The target is a YCII-related domain-containing protein from Sagittula.

Target sequence: MLIPEGHHLFIIDLTYVAGAEKIDLHRTAHMAFVATCLADGFILLSGPKVPRDGGVIVAVARDLAAAQARMAEDPFVIHGLVAVTYTEVDPGTRHPTLRDL

Starting nanobody (VHH) sequence: QVQLVESGGGLVQPGGSLRLSCAASGFSISTNFMGWYRQAPGKQRELVARFERDRPPLYADSVKGRFTISGDNAKNTVYLQMNSLKPEDTAVYYCNALKPVMGEYVVLYSYWGQGTQVTVSS

Predicted complex (target, then binder):
Amino acid sequence: MLIPEGHHLFIIDLTYVAGAEKIDLHRTAHMAFVATCLADGFILLSGPKVPRDGGVIVAVARDLAAAQARMAEDPFVIHGLVAVTYTEVDPGTRHPTLRDL
Amino acid sequence: QVQLVESGGGLVQPGGSLRLSCAASGFSISTNFMGWYRQAPGKQRELVARFERDRPPLYADSVKGRFTISGDNAKNTVYLQMNSLKPEDTAVYYCNALKPVMGEYVVLYSYWGQGTQVTVSS
Repeated sequence: MLIPEGHHLFIIDLTYVAGAEKIDLHRTAHMAFVATCLADGFILLSGPKVPRDGGVIVAVARDLAAAQARMAEDPFVIHGLVAVTYTEVDPGTRHPTLRDL
Repeated sequence: QVQLVESGGGLVQPGGSLRLSCAASGFSISTNFMGWYRQAPGKQRELVARFERDRPPLYADSVKGRFTISGDNAKNTVYLQMNSLKPEDTAVYYCNALKPVMGEYVVLYSYWGQGTQVTVSS
């Protein structure tokens, strides 16, 4: 079950606040963080925004504090490269293929 | 080409111990995300233990303090030491490897072993 009892989705919006050169220096480390989070189930999906002024992470956590604690480990956050906003979602309405998330 | 082979399962009484092994071939355990999952009859497959990058291993709440994941890079093998076993630990245990590929996007490829049965009963 990708969204356990007592957990919600978090829509995590990352907006670049540093130049492309600095973002590029930390991109590989950020992608490694994403890979780890995909592996342990914190991240369900993520990708660059269109237009590419940052990215969105769709995550699973018990509460906002847990989501924030995990994002504090993101190299983009550690190095102050992004502004981060969170929207907590109770995902009760679902397409049939996602019913059992 | 990538293969994961589990061993060490069996029948054990409550309170007993077992050590599961997962021998990997076709890739290195040190460059991939390695973990153990289990599936009891009628239940979904669930995470038991997984290595984390630069952090202590992640454990399911139900096994914390009783199970320990470890690895031996020289033998390309991952272990699960299972102590204080309970009937609710009865399941098929699977070794899993996630191989990250980082291009424009991050993609994780998932590989599973065939599983090893653990049965905890009187």

Every structure described here, and every rise, fall or lack of change in binding, is a computational estimate rather than a measurement.

## Candidate 1: L108M

The swap L108M, in the binder's CDR3 (numbered sequentially, not by an antibody scheme), leaves computed binding about level. Leucine rests against L38 and A39 on a target helix, and methionine keeps both while also reaching A35. Either flexible hydrophobic side chain seems to serve, and the added contact brings no clear benefit. The starting design remains the running best.

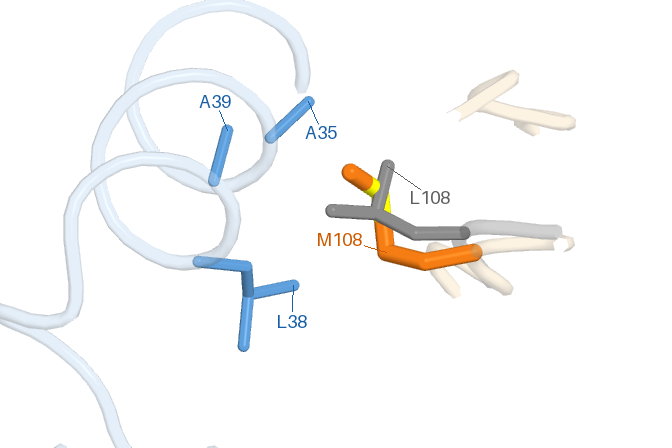
L108M beside target A35, L38 and A39, with the old side chain gray, the new one orange and target residues blue. Each close-up shows one of several predicted models, with close polar atoms joined by dashes; the description keeps to bonds found in a majority of the models.

## Candidate 2: R55W and Y105D

With R55W in CDR2 and Y105D in CDR3, computed binding goes down sharply. Binder R55 forms a salt bridge with target E73 and lies against R70, while binder Y105 covers target P48. The variant cannot be placed reliably on the target. Losing a charge pair and replacing an aromatic ring with a small acid could each be costly, but their effects cannot be separated here.

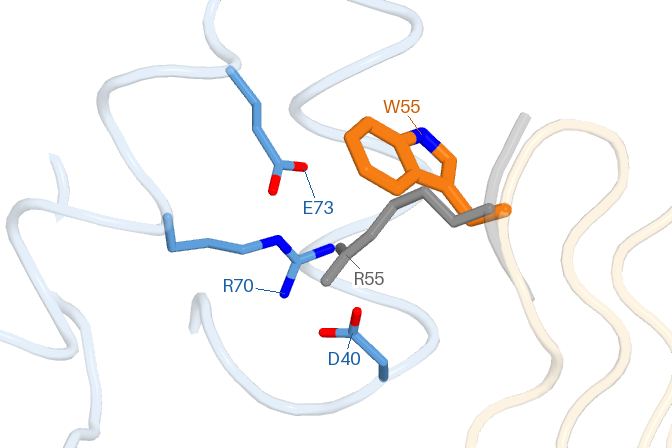
R55W laid onto the earlier pose, with target D40, R70 and E73.

## Candidate 3: R50M

Computed binding goes down with R50M in CDR2. The arginine touches target A39 and hydrogen-bonds to its backbone, a bond that methionine's side chain cannot donate. The binder settles into a different pose, with M50 against target T28, M31 and A32. This suggests that arginine helps set the starting orientation, and it is retained.

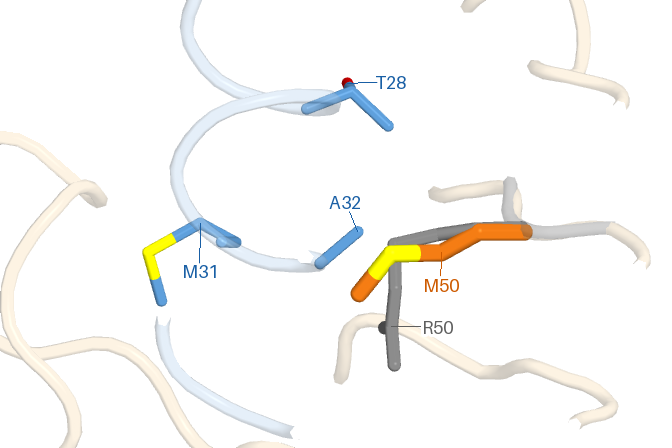
R50M with target T28, M31 and A32, the old binder laid onto the new pose.

## Candidate 4: M102S

M102S, in CDR3, sends computed binding far down. Methionine lies against M31 and A32 of the target helix, whereas the serine variant has no dependable pose. A short polar side chain probably cannot cover this nonpolar patch, so the position appears to need hydrophobic bulk.

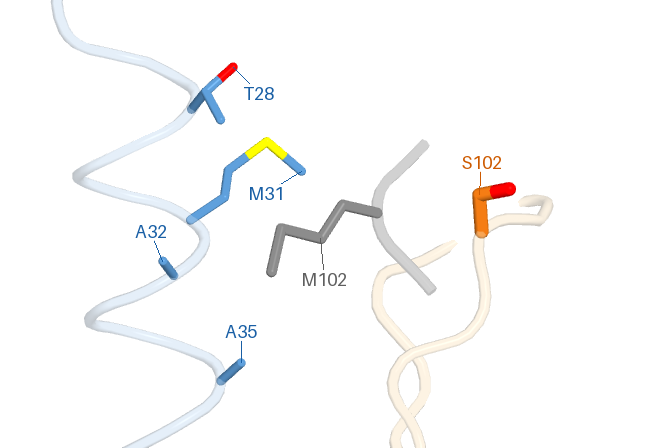
M102S laid onto the earlier pose, near target T28, M31, A32 and A35.

## Candidate 5: R50P and Y105I

Pairing R50P in CDR2 with Y105I in CDR3 brings computed binding down steeply. The original residues meet target A39 and P48, respectively, and the new contacts are too uncertain to describe. Proline removes arginine's hydrogen bond and may distort the binder's backbone, while isoleucine lacks tyrosine's flat ring. Either swap, or both, could be responsible.

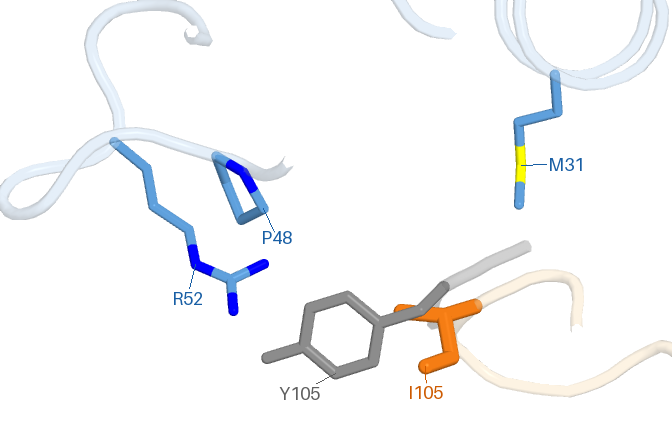
Y105I superimposed on the earlier pose, with target M31, P48 and R52.

## Candidate 6: F33L

After F33L in CDR1, computed binding goes down by a large margin. Phenylalanine spans target A35, T36 and A39, and with leucine no trustworthy pose emerges. These small target side chains plausibly offer a shallow surface that a broad ring covers better than a branched chain does. Hydrophobicity alone seems insufficient.

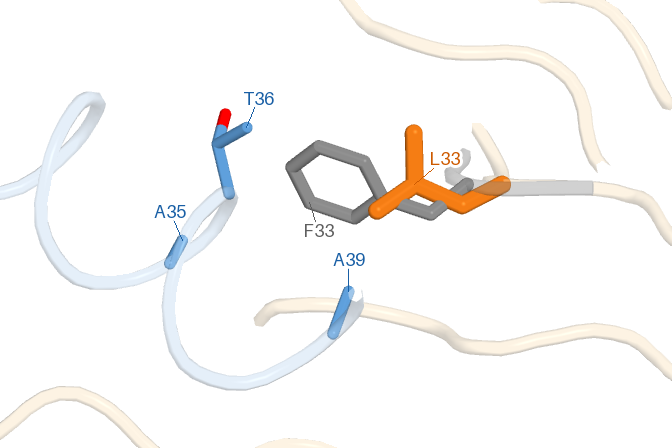
F33L with target A35, T36 and A39.

## Candidate 7: V106L

The CDR3 swap V106L drives computed binding far down. Valine nestles among target M31, V34, A35 and L38, across neighboring turns of the helix. Leucine adds just one carbon, yet the complex can no longer be modelled with confidence. A likely reading is that this spot fits a compact, beta-branched side chain and leaves little room for a longer one.

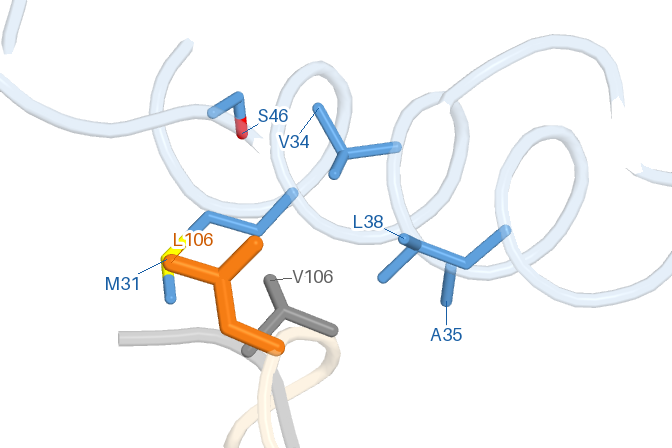
V106L laid onto the earlier pose, among target M31, V34, A35, L38 and S46.

## Candidate 8: L98W

With L98W in CDR3, computed binding goes down. Both leucine and tryptophan contact target A39, so the much larger ring gains no new partner. Its bulk may be awkward to accommodate, though the contacts alone do not explain the loss. The running best is still the starting design.

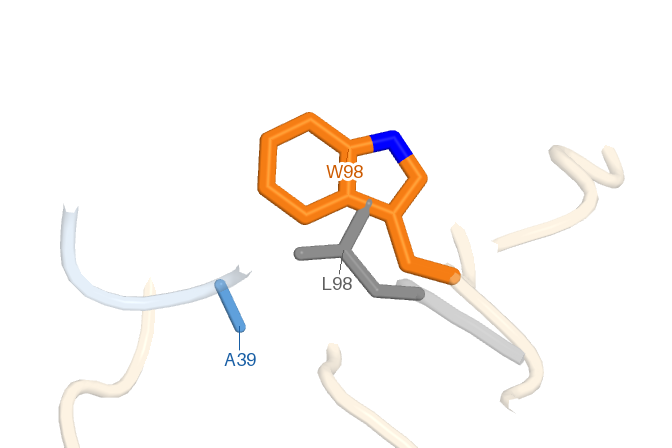
L98W next to target A39.

## Candidate 9: P57N

Computed binding goes up with P57N in CDR2. Neither proline nor asparagine makes steady contact with the target, so direct contacts offer no explanation. Releasing proline's backbone constraint might let the loop present nearby binder residues, such as R55, more favorably. P57N is carried forward in the new running best.

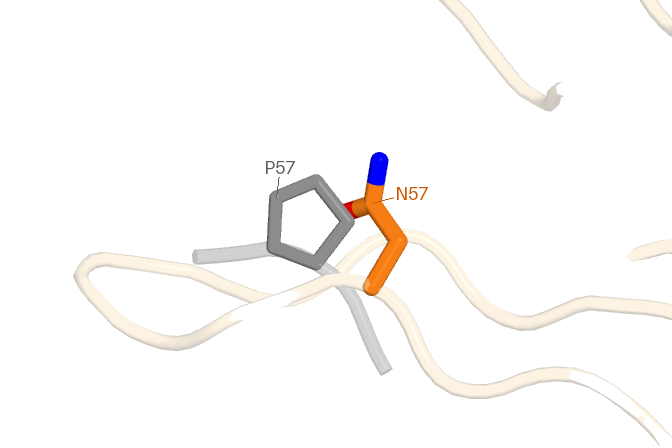
P57N, with no target residue close enough to be drawn.

## Candidate 10: L98W

L98W, now made alongside N57, again takes computed binding down. As before, target A39 is the only partner of either side chain. The same result in two backgrounds strengthens the inference that this CDR3 position suits a moderate aliphatic residue better than a bulky aromatic one. Leucine stays.

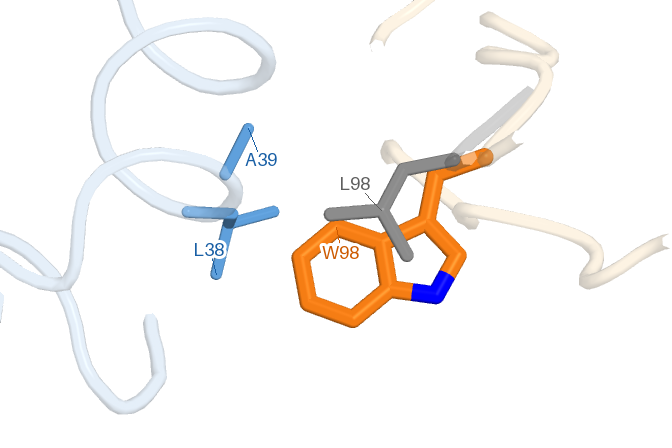
L98W with target L38 and A39.

## Candidate 11: M102I and V107I

When M102I and V107I enter CDR3 together, computed binding goes up. Binder I102 keeps methionine's contact with target M31 but gives up A32, and position 107 has no steady target contact before or after.

Unlike serine, isoleucine preserves the hydrophobic character of position 102, and its lower flexibility may help. I107 could instead act through the loop's own packing. Neither swap is tested alone, so the gain belongs to the pair, and both join N57 in the running best.

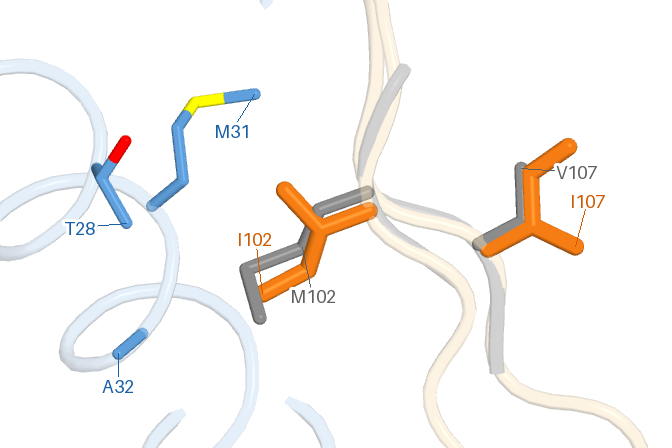
M102I and V107I, with target T28, M31 and A32.

## Candidate 12: L108M

Repeating L108M on the updated running best makes no appreciable difference to computed binding. Methionine once more adds target A35 to leucine's contacts with L38 and A39. This position appears to accept either of two similarly sized nonpolar residues, and L108 is kept.

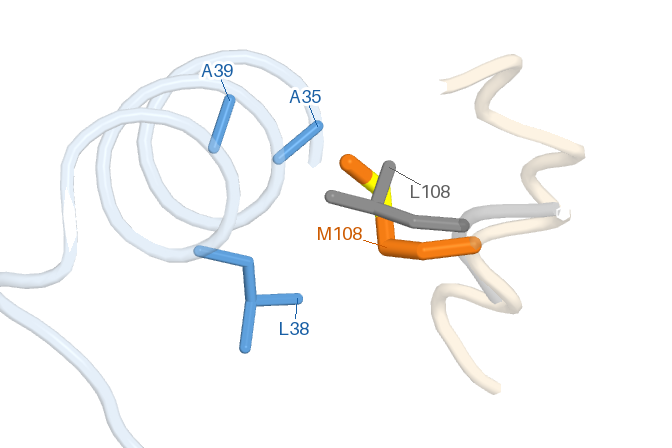
L108M alongside target A35, L38 and A39.

## Candidate 13: R55G

R55G in CDR2 moves computed binding down. Arginine pairs with target E73 and leans on target R70 despite their shared positive charge, whereas glycine makes no lasting contact. Binder E52 also loses its contact with target D40. The salt bridge and packing apparently outweigh any repulsion from R70, and glycine may loosen the loop as well. The swap is dropped.

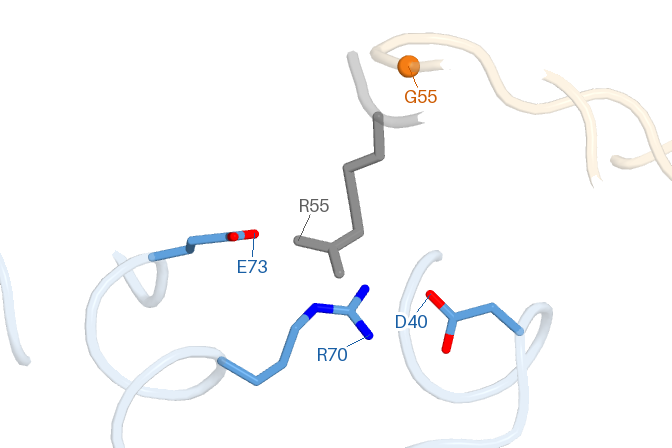
R55G with target D40, R70 and E73.

## Candidate 14: Y105Q

Computed binding goes down when CDR3 takes the swap Y105Q. In the running best, tyrosine both sits against target P48 and hydrogen-bonds to target R52. Glutamine only grazes target M31 and P48. Although it can form hydrogen bonds, it does not reproduce this one, and it has no ring to lay against proline. Tyrosine, which seems suited to both jobs, remains.

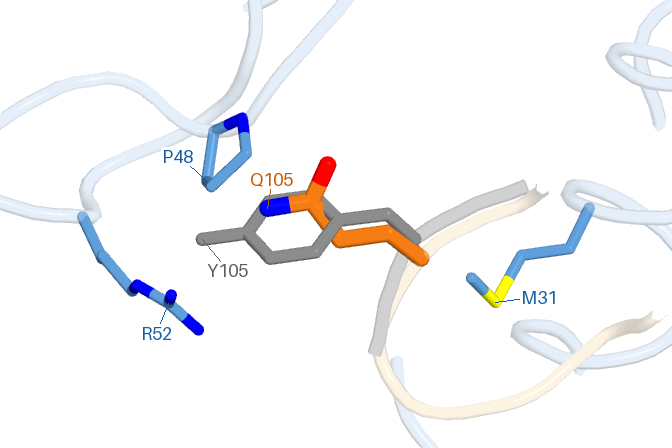
Y105Q near target M31, P48 and R52.

## Candidate 15: P100V

With P100V in CDR3, computed binding goes down. Proline only brushes target A35, while valine makes fuller contact. Elsewhere, binder R50 regains its hydrogen bond to the backbone of target A39 and meets D40, as binder E52 loses contact with D40.

These mostly added contacts do not account for the decline. Proline may hold CDR3 in a useful shape that matters more than the extra packing. The running best keeps P100.

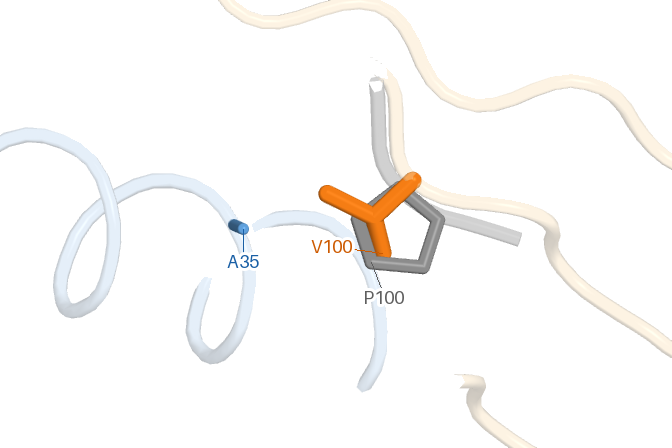
P100V beside target A35.

## Candidate 16: E52F

The CDR2 swap E52F sends computed binding up. Glutamate sits against target D40, placing two negative charges close together. Phenylalanine keeps that contact without the charge and extends over target T36 and A39, while binder R55 gains a salt bridge with D40. Relief of repulsion, broader packing and the new charge pair may all contribute. E52F enters the running best.

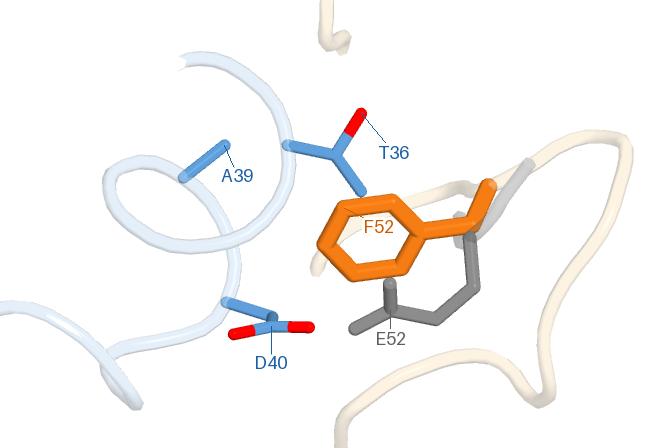
E52F with target T36, A39 and D40.

## The resulting design and the target's preferences

The best design overall is candidate 16, which carries E52F, P57N, M102I and V107I. Its computed binding is far above that of the start, and its interface is predicted with confidence.

Final sequence: QVQLVESGGGLVQPGGSLRLSCAASGFSISTNFMGWYRQAPGKQRELVARFFRDRPNLYADSVKGRFTISGDNAKNTVYLQMNSLKPEDTAVYYCNALKPVIGEYVILYSYWGQGTQVTVSS

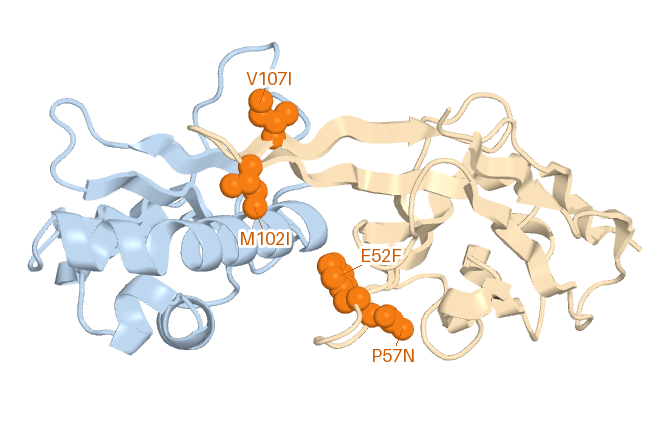
The whole final complex, with the target pale blue, the binder pale orange and side chains that differ from the start as orange spheres.

The predictions favor closely fitted hydrophobic cover for the target helix from M31 to A39. On the binder, that means aromatic F33 and F52 over target T36 and A39, and compact V106 among target M31, V34, A35 and L38. Around them, the favored binder residues are leucine at 98, a nonpolar side chain such as isoleucine at 102, and leucine or methionine at 108.

Beside this patch, the predictions favor complementary polar groups. Binder R55 bridges target D40 and E73, with binder L58 also resting on D40. Binder E104 pairs with target R52, although no swap tests positions 58 or 104. Binder Y105 offers a ring to target P48 and a hydrogen bond to R52. Asparagine at binder position 57 and proline at 100 are also preferred, possibly for their effects on loop shape.

The predictions disfavor an acid at binder position 52, facing target D40, and a small polar residue at 102. They also argue against losing the rings at 33 and 105, adding bulk at 98 or 106, and replacing the arginines at 50 and 55, even though R50 is not among the final contacts. Even a conservative swap can sharply lower computed binding here, and extra contacts alone do not reliably raise it.